# Mutating an antibody Fv against a bacterial HPt domain

The target is a bacterial HPt (histidine phosphotransfer) domain-containing protein, possibly just one domain of it. The binder, an antibody Fv, sat on a site made of helices and adjoining loops. None of these designs was made or assayed, so all structures and binding effects are predictions.

Target sequence: MITVDKLNTFGANTAEGLARCFGNEALYLKLVATIPGEGNFDKLKDSIAAKDKKNAFEAAHALKGVLGNLSLTPIYTPVAEITELLRSETDMDYKSLLGTILEKKDELSRLCAD

Starting Fv: VH: EVQLVQSGAEVKKPGASVKVSCKASGYTSTNYFLYWVRQAPGQGLEWIGEIFYKDGKINFNEKFKSRATLTVDTSTSTAYLELSSLRSEDTAVYYCARWVGENYWGQGTLVTVSS VL: DIQMTQSPSSLSASVGDRVTITCKASQNVGLFLAWFQQKPGKAPKGLIYSPGYLFSGVPSRFSGSGSGTDFTLTISSLQPEDFATYYCQQRYDGKWTFGQGTKVEIK

Co-folded model of the target and the binder:
């Protein structure tokens, strides 16, 4: 079971996240628990593998928004980085940065599984 | 009781700047966002941006990012929106709002931009 | 950018009527949707967030439902004080995008 204390240890800015959820802790924790199942993680992974920069950018940009809303800093930071690289269509191998993103998402998934 | 009291109406010429204040009273926590929203005459609502009171972290609507400045003065519990390079389409009522626990809005500040 | 389209743009109703307003997002916004009420000359007032939660002090005749792209605000029995303009608002991408508004008028 995910808690505010566990999220703080994970590195989330829970004071900010709770404020974005209108001070409603139950809502904040509920929304955080949906993040591991967010479909845009798979869309990002698949789009990068297919070299589909448009769909990769759209997935990353959506993830950046929702992760920022919940102040999930450890996942947000690399997602924001990959979003800007994809926006500028930077020619590079995205696999390492994607790996970091998915690893942090999996860490959150384990915290939510309690 | 929490109140958000905004500064008075402003009349400005194109190219000028305006600074709208929003003073909070009856509230002791800094763990909240102060939101800025405007409404042109006869139009809908438009988000300008937000500032987290505790650390000053800002998010902008990209439309305003180059012209808007959001600040807080925690010693006076007052937030500020400054909008520069004013145009006639900036004529609107500007609202501040706070949304932790309860839903508080300022009374609005009419800014009129005319030559 | 995410666009929010409300239907209808306006409606006329009588006290006691059941009123339904819809909001459609141009892409999936999950549960990051809120509803606001605004009376002429007044600041907006939050009604509902994350479709199922009422802001403090909002009467239980207001309810919200939906997820993803299609959302509904329902007023189960319209009261004289409910004649206003209603806005939906998303923040899934970290930015507030409002619908164009739905004006509810007395019939």
């Amino acid at each position: 079971m995910i808690t505010v204390d566990k999220l703080n240890t994970f590195g989330a800015n829970t004071a900010e996240g709770l404020a974005r959820c209108f001070g409603n802790e139950a809502l904040y924790l509920k929304l955080v628990a949906t993040i591991p199942g967010e479909g845009n993680f798979d869309k990002l992974k698949d789009s990068i593998a297919a070299k589909d920069k448009k769909n990769a950018f759209e997935a990353a940009h959506a993830l950046k928004g929702v992760l920022g809303n919940l102040s999930l800093t450890p996942i947000y930071t690399p997602v924001a980085e990959i979003t800007e690289l994809l926006r500028s269509e930077t020619d590079m191998d995205y696999k390492s940065l994607l790996g970091t993103i998915l690893e942090k998402k999996d860490e959150l998934s384990r915290l939510c599984a309690d | 009781e929490v109140q958000l009291v905004q500064s008075g109406a402003e009349v400005k010429k194109p190219g000028a700047s305006v600074k709208v204040s929003c003073k909070a009273s009856g509230y002791t926590s800094t763990n909240y966002f102060l939101y800025w929203v405007r409404q042109a005459p006869g139009q809908g609502l438009e988000w300008i941006g937000e500032i987290f009171y505790k650390d000053g972290k800002i998010n902008f609507n990209e439309k305003f990012k180059s012209r808007a400045t959001l600040t807080v003065d925690t010693s006076t519990s007052t937030a500020y929106l400054e909008l520069s390079s004013l145009r006639s389409e900036d004529t609107a009522v500007y609202y501040c709002a706070r949304w932790v626990g309860e839903n508080y809005w300022g009374q609005g500040t009419l800014v009129t931009v005319s030559s | 950018d995410i666009q929010m389209t409300q239907s209808p743009s306006s409606l006329s109703a009588s006290v006691g009527d059941r009123v339904t307003i819809t909001c459609k997002a141009s892409q999936n916004v999950g549960l990051f949707l809120a509803w606001f009420q605004q009376k002429p000359g007044k600041a907006p007032k939050g009604l509902i967030y994350s479709p199922g939660y009422l802001f403090s002090g909002v009467p239980s005749r207001f309810s919200g439902s939906g997820s993803g792209t299609d959302f509904t605000l329902t007023i189960s029995s319209l009261q004289p004080e409910d004649f206003a303009t209603y806005y939906c608002q998303q923040r899934y991408d970290g930015k507030w995008t409002f619908g164009q508004g739905t004006k509810v008028e007395i019939k």

Numbering is sequential along each chain. Binder residues carry VH or VL, and all others belong to the target. At the start, VH covered A15, E16, A19 and R20, VL reached L27, V66 and N69, and both chains met the loop residue F22. Each step was compared with the baseline, the best design up to that point.

## Step 1: VH F52V and VL S50I

VH F52, in CDR-H2, lay against A15, E16 and A19, while VL S50, in CDR-L2, touched L27. The pair was predicted to be deleterious. Neither replacement kept a steady contact. Valine may have been too short, or isoleucine too bulky.

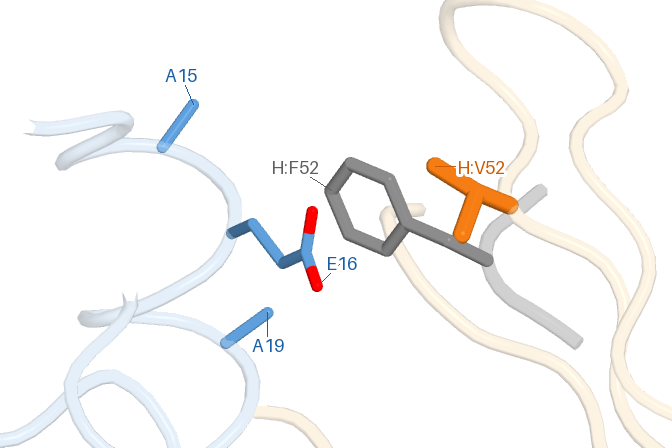
VH F52V beside A15, E16 and A19, with the old side chain gray, the new one orange and target residues blue. Throughout, dashed lines are the polar contacts of just the one model drawn; the discussion ignores those that don't recur across predictions.

## Step 2: VL R91Y and VL Y92F

In CDR-L3, VL R91 hydrogen-bonded to N69 and the R20 backbone. VL Y92 bonded to E38, N40 and the V66 backbone. Predicted affinity rose, and both mutations entered the baseline.

VL Y91 packed against F22 and kept a backbone bond to N69. VL F92 settled on A62 and G65, while VL D93 gained contacts with K64, G65 and N69. Nonpolar packing plausibly outweighed the lost hydrogen bonds, though neither mutation can be credited alone.

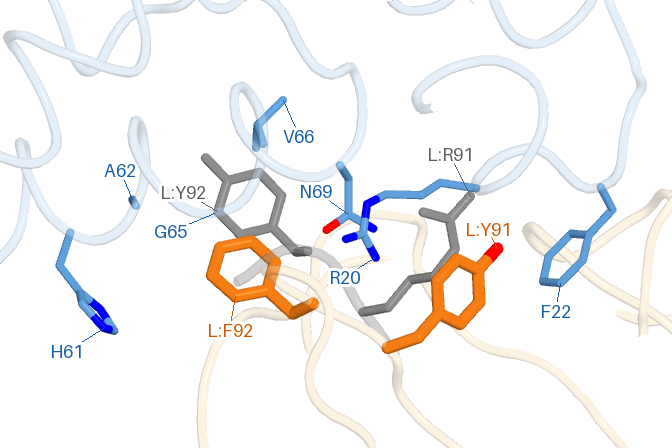
VL R91Y and Y92F with R20, F22, A62, G65, V66 and N69.

## Step 3: VL Y49I and VL Y91L

The framework residue VL Y49 touched F22, N24 and L27 and hydrogen-bonded to N24. VL Y91 also met F22. The predicted effect was strongly negative. The complex could not be modelled reliably, leaving the new contacts unknown. Removing two rings around F22 may have undermined the interface.

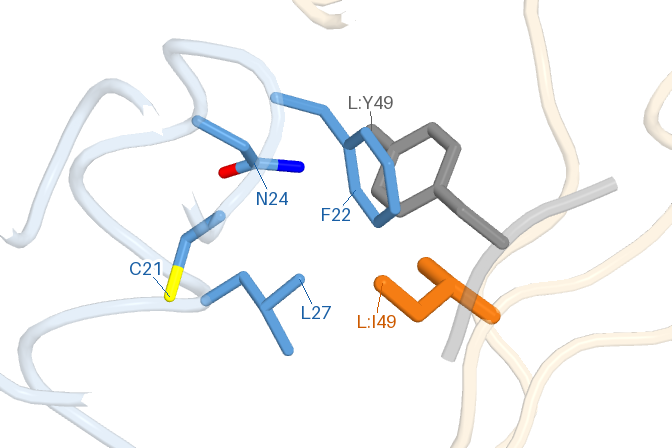
VL Y49I near C21, F22, N24 and L27.

## Step 4: VL G30Y

VL G30, in CDR-L1, had no steady target contact. The mutation was predicted to be beneficial and was carried forward. Tyrosine packed against E38 and hydrogen-bonded to N40. Its length and polar tip probably let it use partners that glycine could not reach.

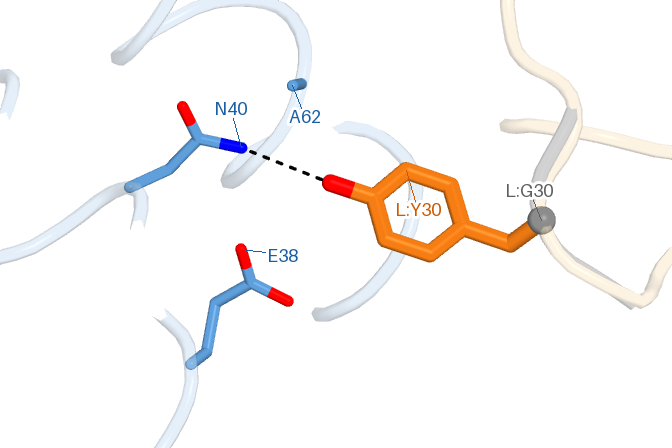
VL G30Y with E38, N40 and A62.

## Step 5: VH F33W and VL L31I

VH F33, in CDR-H1, covered E16, A19 and R20, and VL L31 grazed the target's L31. By the model, this variant was less likely to bind. Tryptophan kept the same partners and isoleucine packed against target L31, but VL D93 and VL G94 lost their backbone bonds to N69. VH D55 also came near the like-charged E16. Either mutation could have shifted the fit.

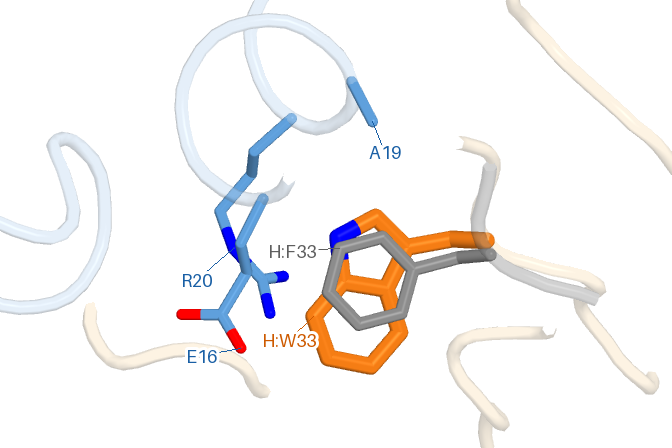
VH F33W against E16, A19 and R20.

## Step 6: VL Y91L

VL Y91 rested on F22 and bonded to N69 through its backbone. With leucine there, predicted affinity fell. Both contacts survived, but VL G94 lost its bond to N69. A flat ring may support this loop better than a branched chain. The milder loss than in step 3 hints that VL Y49I contributed there, although the baselines differed.

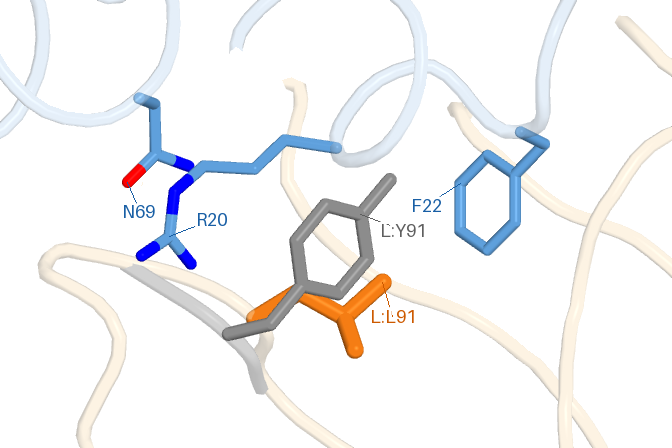
VL Y91L with R20, F22 and N69.

## Step 7: VH E50I

VH E50, in CDR-H2, formed a salt bridge with R20. Predicted affinity dropped sharply. Isoleucine only brushed R20, and the VL G94 bond to N69 disappeared. Leaving the arginine without its countercharge was the likely cost.

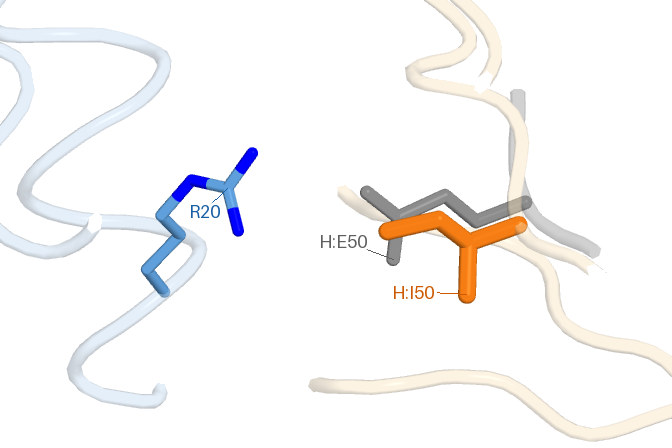
VH E50I beside R20.

## Step 8: VH G101Q

VH G101, in CDR-H3, made a backbone-to-backbone hydrogen bond with F22. The mutation was predicted to be neutral and was not retained. Glutamine kept that bond, which needs no particular side chain, and added no contact.

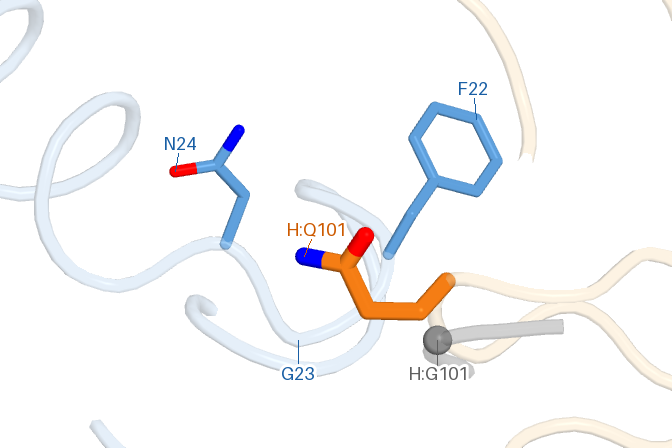
VH G101Q near F22, G23 and N24.

## Step 9: VH F52L and VL Y91Q

VH F52 spanned A15, E16 and A19, and VL Y91 lay against F22. Together, the mutations had a negative predicted effect. Leucine held only E16, while glutamine traded F22 packing for a bond to the R20 backbone. Lost aromatic coverage at either position could explain the result.

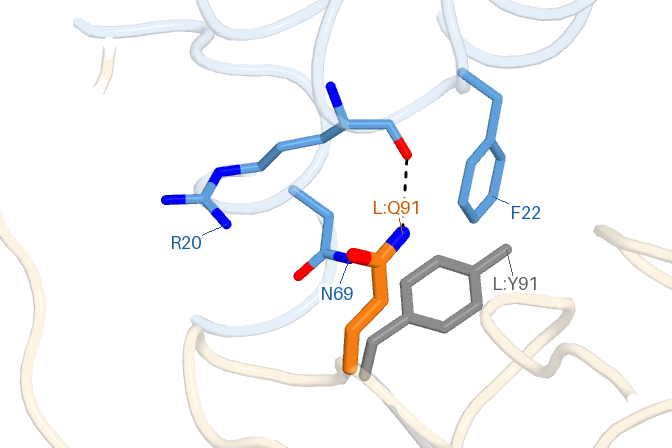
VL Y91Q with R20, F22 and N69.

## Step 10: VH E102R and VL Y53V

VH E102, in CDR-H3, had no stable partner on the target, whereas VL Y53, in CDR-L2, touched L27. Predicted affinity hardly moved, so the baseline stayed. Arginine found no partner, valine merely skimmed N24, and VH K57 gained contact with E16. The ring's contact with L27 seemed dispensable, unless the changes offset each other.

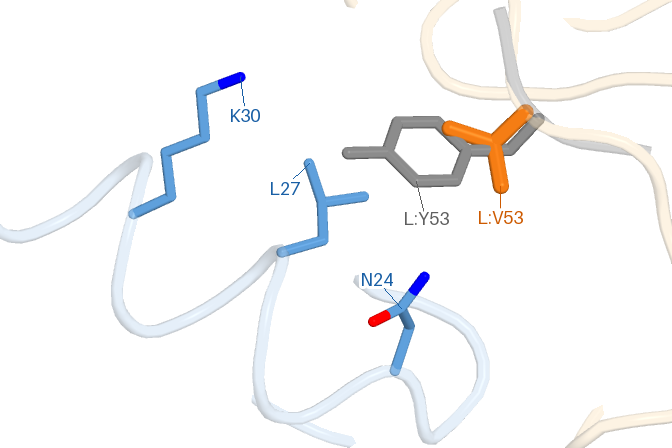
VL Y53V near N24, L27 and K30.

## Step 11: VH V100G

VH V100, in CDR-H3, lightly touched F22 and G23. The predicted effect was negligible, and the baseline was unchanged. Glycine still grazed F22, suggesting that the valine side chain had contributed little.

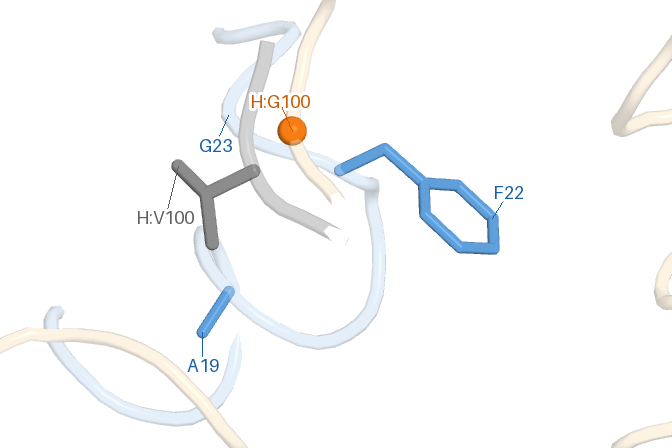
VH V100G near A19, F22 and G23.

## Step 12: VL D93R

VL D93, in CDR-L3, lay on G65 and bonded to N69 through its backbone. The charge reversal was predicted to be deleterious. Arginine kept both contacts and added a hydrogen bond to H61, but VL F92 lost A62. That disturbance, or a positive charge near K64, may have outweighed the new bond.

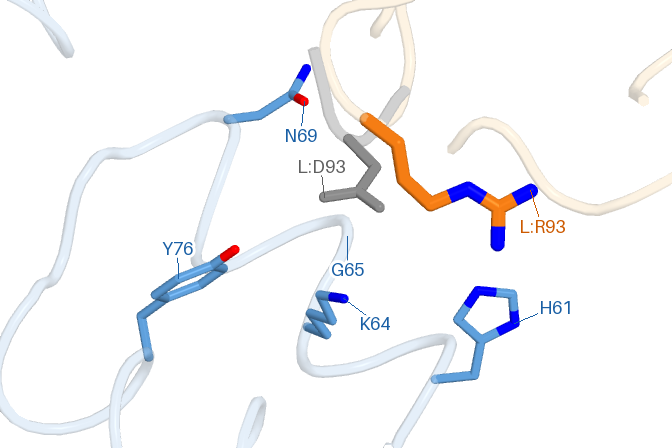
VL D93R with H61, K64, G65 and N69.

## Step 13: VH K54R and VH V100G

VH K54, in CDR-H2, just reached A15, and VH V100 skimmed F22 and G23. The pair was predicted to be neutral and was set aside. Arginine packed against A15, while glycine made only glancing contacts. Both positions appeared peripheral.

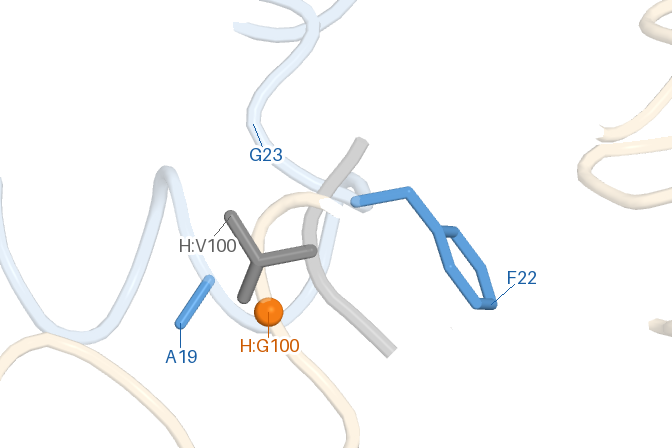
VH V100G beside A19, F22 and G23.

## Step 14: VH K54R

Here only the lysine grazing A15 was replaced. Predicted affinity stayed level, and the baseline stood. This time arginine had no steady contact, so its packing in step 13 was probably not robust.

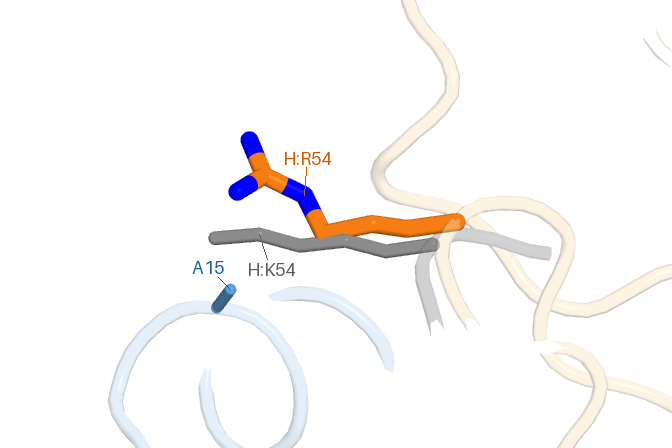
VH K54R near A15.

## Step 15: VH K54N

The same lysine, at the edge of A15, became a shorter, uncharged asparagine. By the model, binding was about as likely as before, and lysine was kept. Asparagine had no lasting contact, suggesting that neither length nor charge mattered much here.

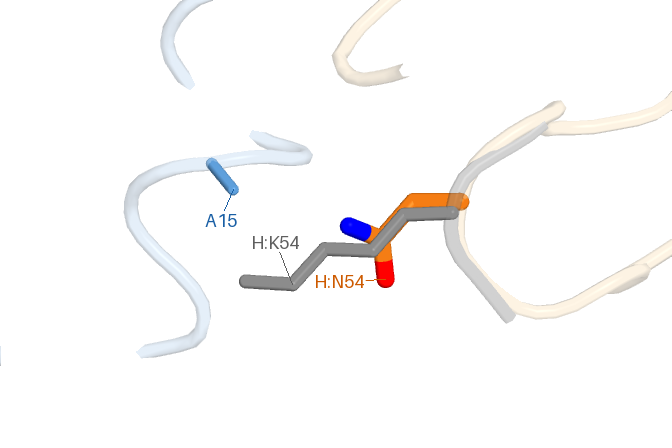
VH K54N near A15.

## Step 16: VL F32W

VL F32, in CDR-L1, packed against V66 and N69. Predicted affinity fell. Tryptophan touched the target's C21, L31, N69 and L70 but lost V66, and VH D55 approached E16. Despite its wider reach, the larger ring may have displaced a closer fit.

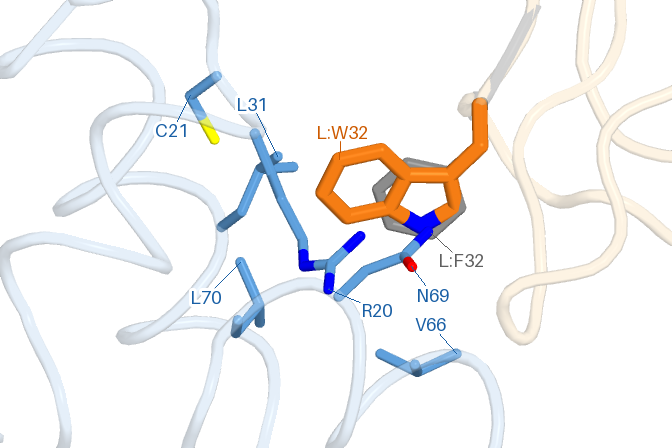
VL F32W among target residues C21, L31, V66, N69 and L70.

## Step 17: VH F33I and VH V100G

VH F33 covered E16, A19 and R20, while VH V100 brushed F22 and G23. The predicted effect was negative. Isoleucine lost E16, and glycine just grazed F22. VL D93 and VL G94 lost their bonds to N69, although VL F92 gained one. Since VH V100G alone was neutral, the missing ring was the likelier cause.

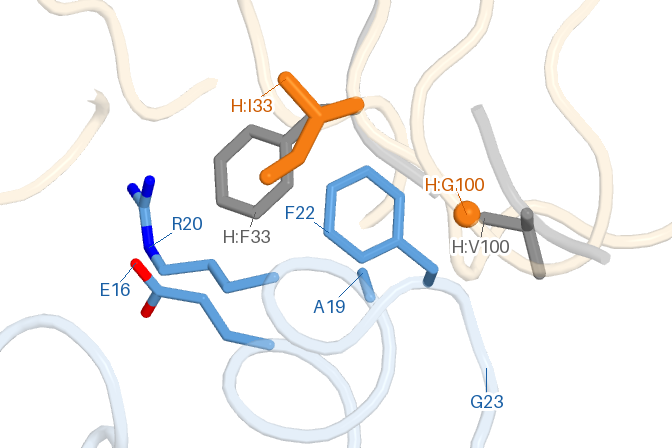
VH F33I and V100G with E16, A19, R20, F22 and G23.

## Step 18: VL F32G

This mutation removed the ring resting on V66 and N69. It was predicted to be strongly deleterious. Glycine made no steady contact, VL Y30 lost its bond to N40, and VL F92 left A62 and G65. With step 16, this suggests that a phenylalanine-sized ring held the neighbouring loops in place.

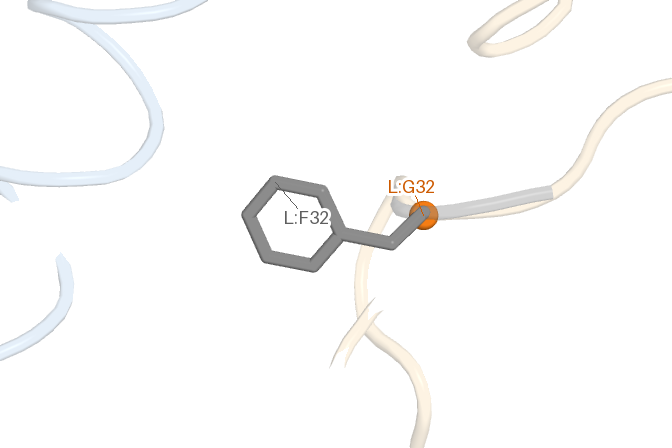
VL F32G, with the old binder laid onto the new pose and no target residue close enough to draw.

## What the predictions favor

The best design came from step 4 and carried VL G30Y, R91Y and Y92F. Its interface was modelled with confidence, and its predicted binding was far better than that of the starting Fv.

Final Fv: VH: EVQLVQSGAEVKKPGASVKVSCKASGYTSTNYFLYWVRQAPGQGLEWIGEIFYKDGKINFNEKFKSRATLTVDTSTSTAYLELSSLRSEDTAVYYCARWVGENYWGQGTLVTVSS VL: DIQMTQSPSSLSASVGDRVTITCKASQNVYLFLAWFQQKPGKAPKGLIYSPGYLFSGVPSRFSGSGSGTDFTLTISSLQPEDFATYYCQQYFDGKWTFGQGTKVEIK

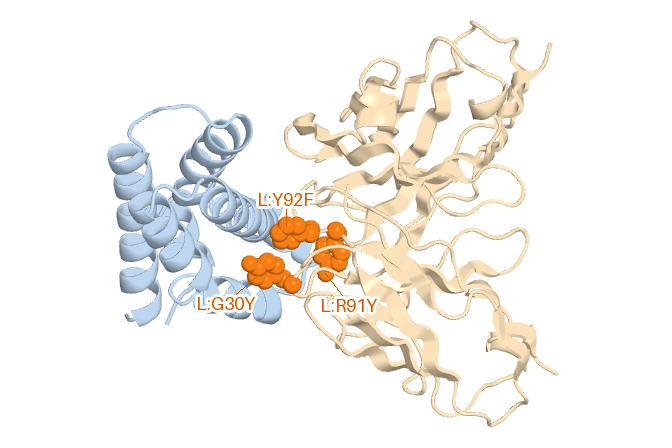
The final complex, with the target pale blue, the binder pale orange and side chains that differ from the start as orange spheres.

The predictions favor an acid at VH 50 facing R20, phenylalanine at VL 32 against V66 and N69, and tyrosine at VL 30 reaching E38 and N40. Target F22 suits an aromatic surround of VL Y91, VL Y49, VL F55 and VH W99, though only VL 91 was varied alone. Phenylalanines at VH 33 and VH 52 over the A15–R20 helix, and at VL 92 over A62–V66, are also favored, on evidence from paired mutations.

VH 54, VH 100 and VH 101 tolerated the replacements tried, without predicted gain. The changes to avoid are removing the R20 salt bridge, shrinking the central rings, enlarging VL 32 and placing arginine at VL 93. Loss of CDR-L3 backbone bonds to N69 was a recurring warning sign, and extra contacts did not guarantee higher predicted affinity.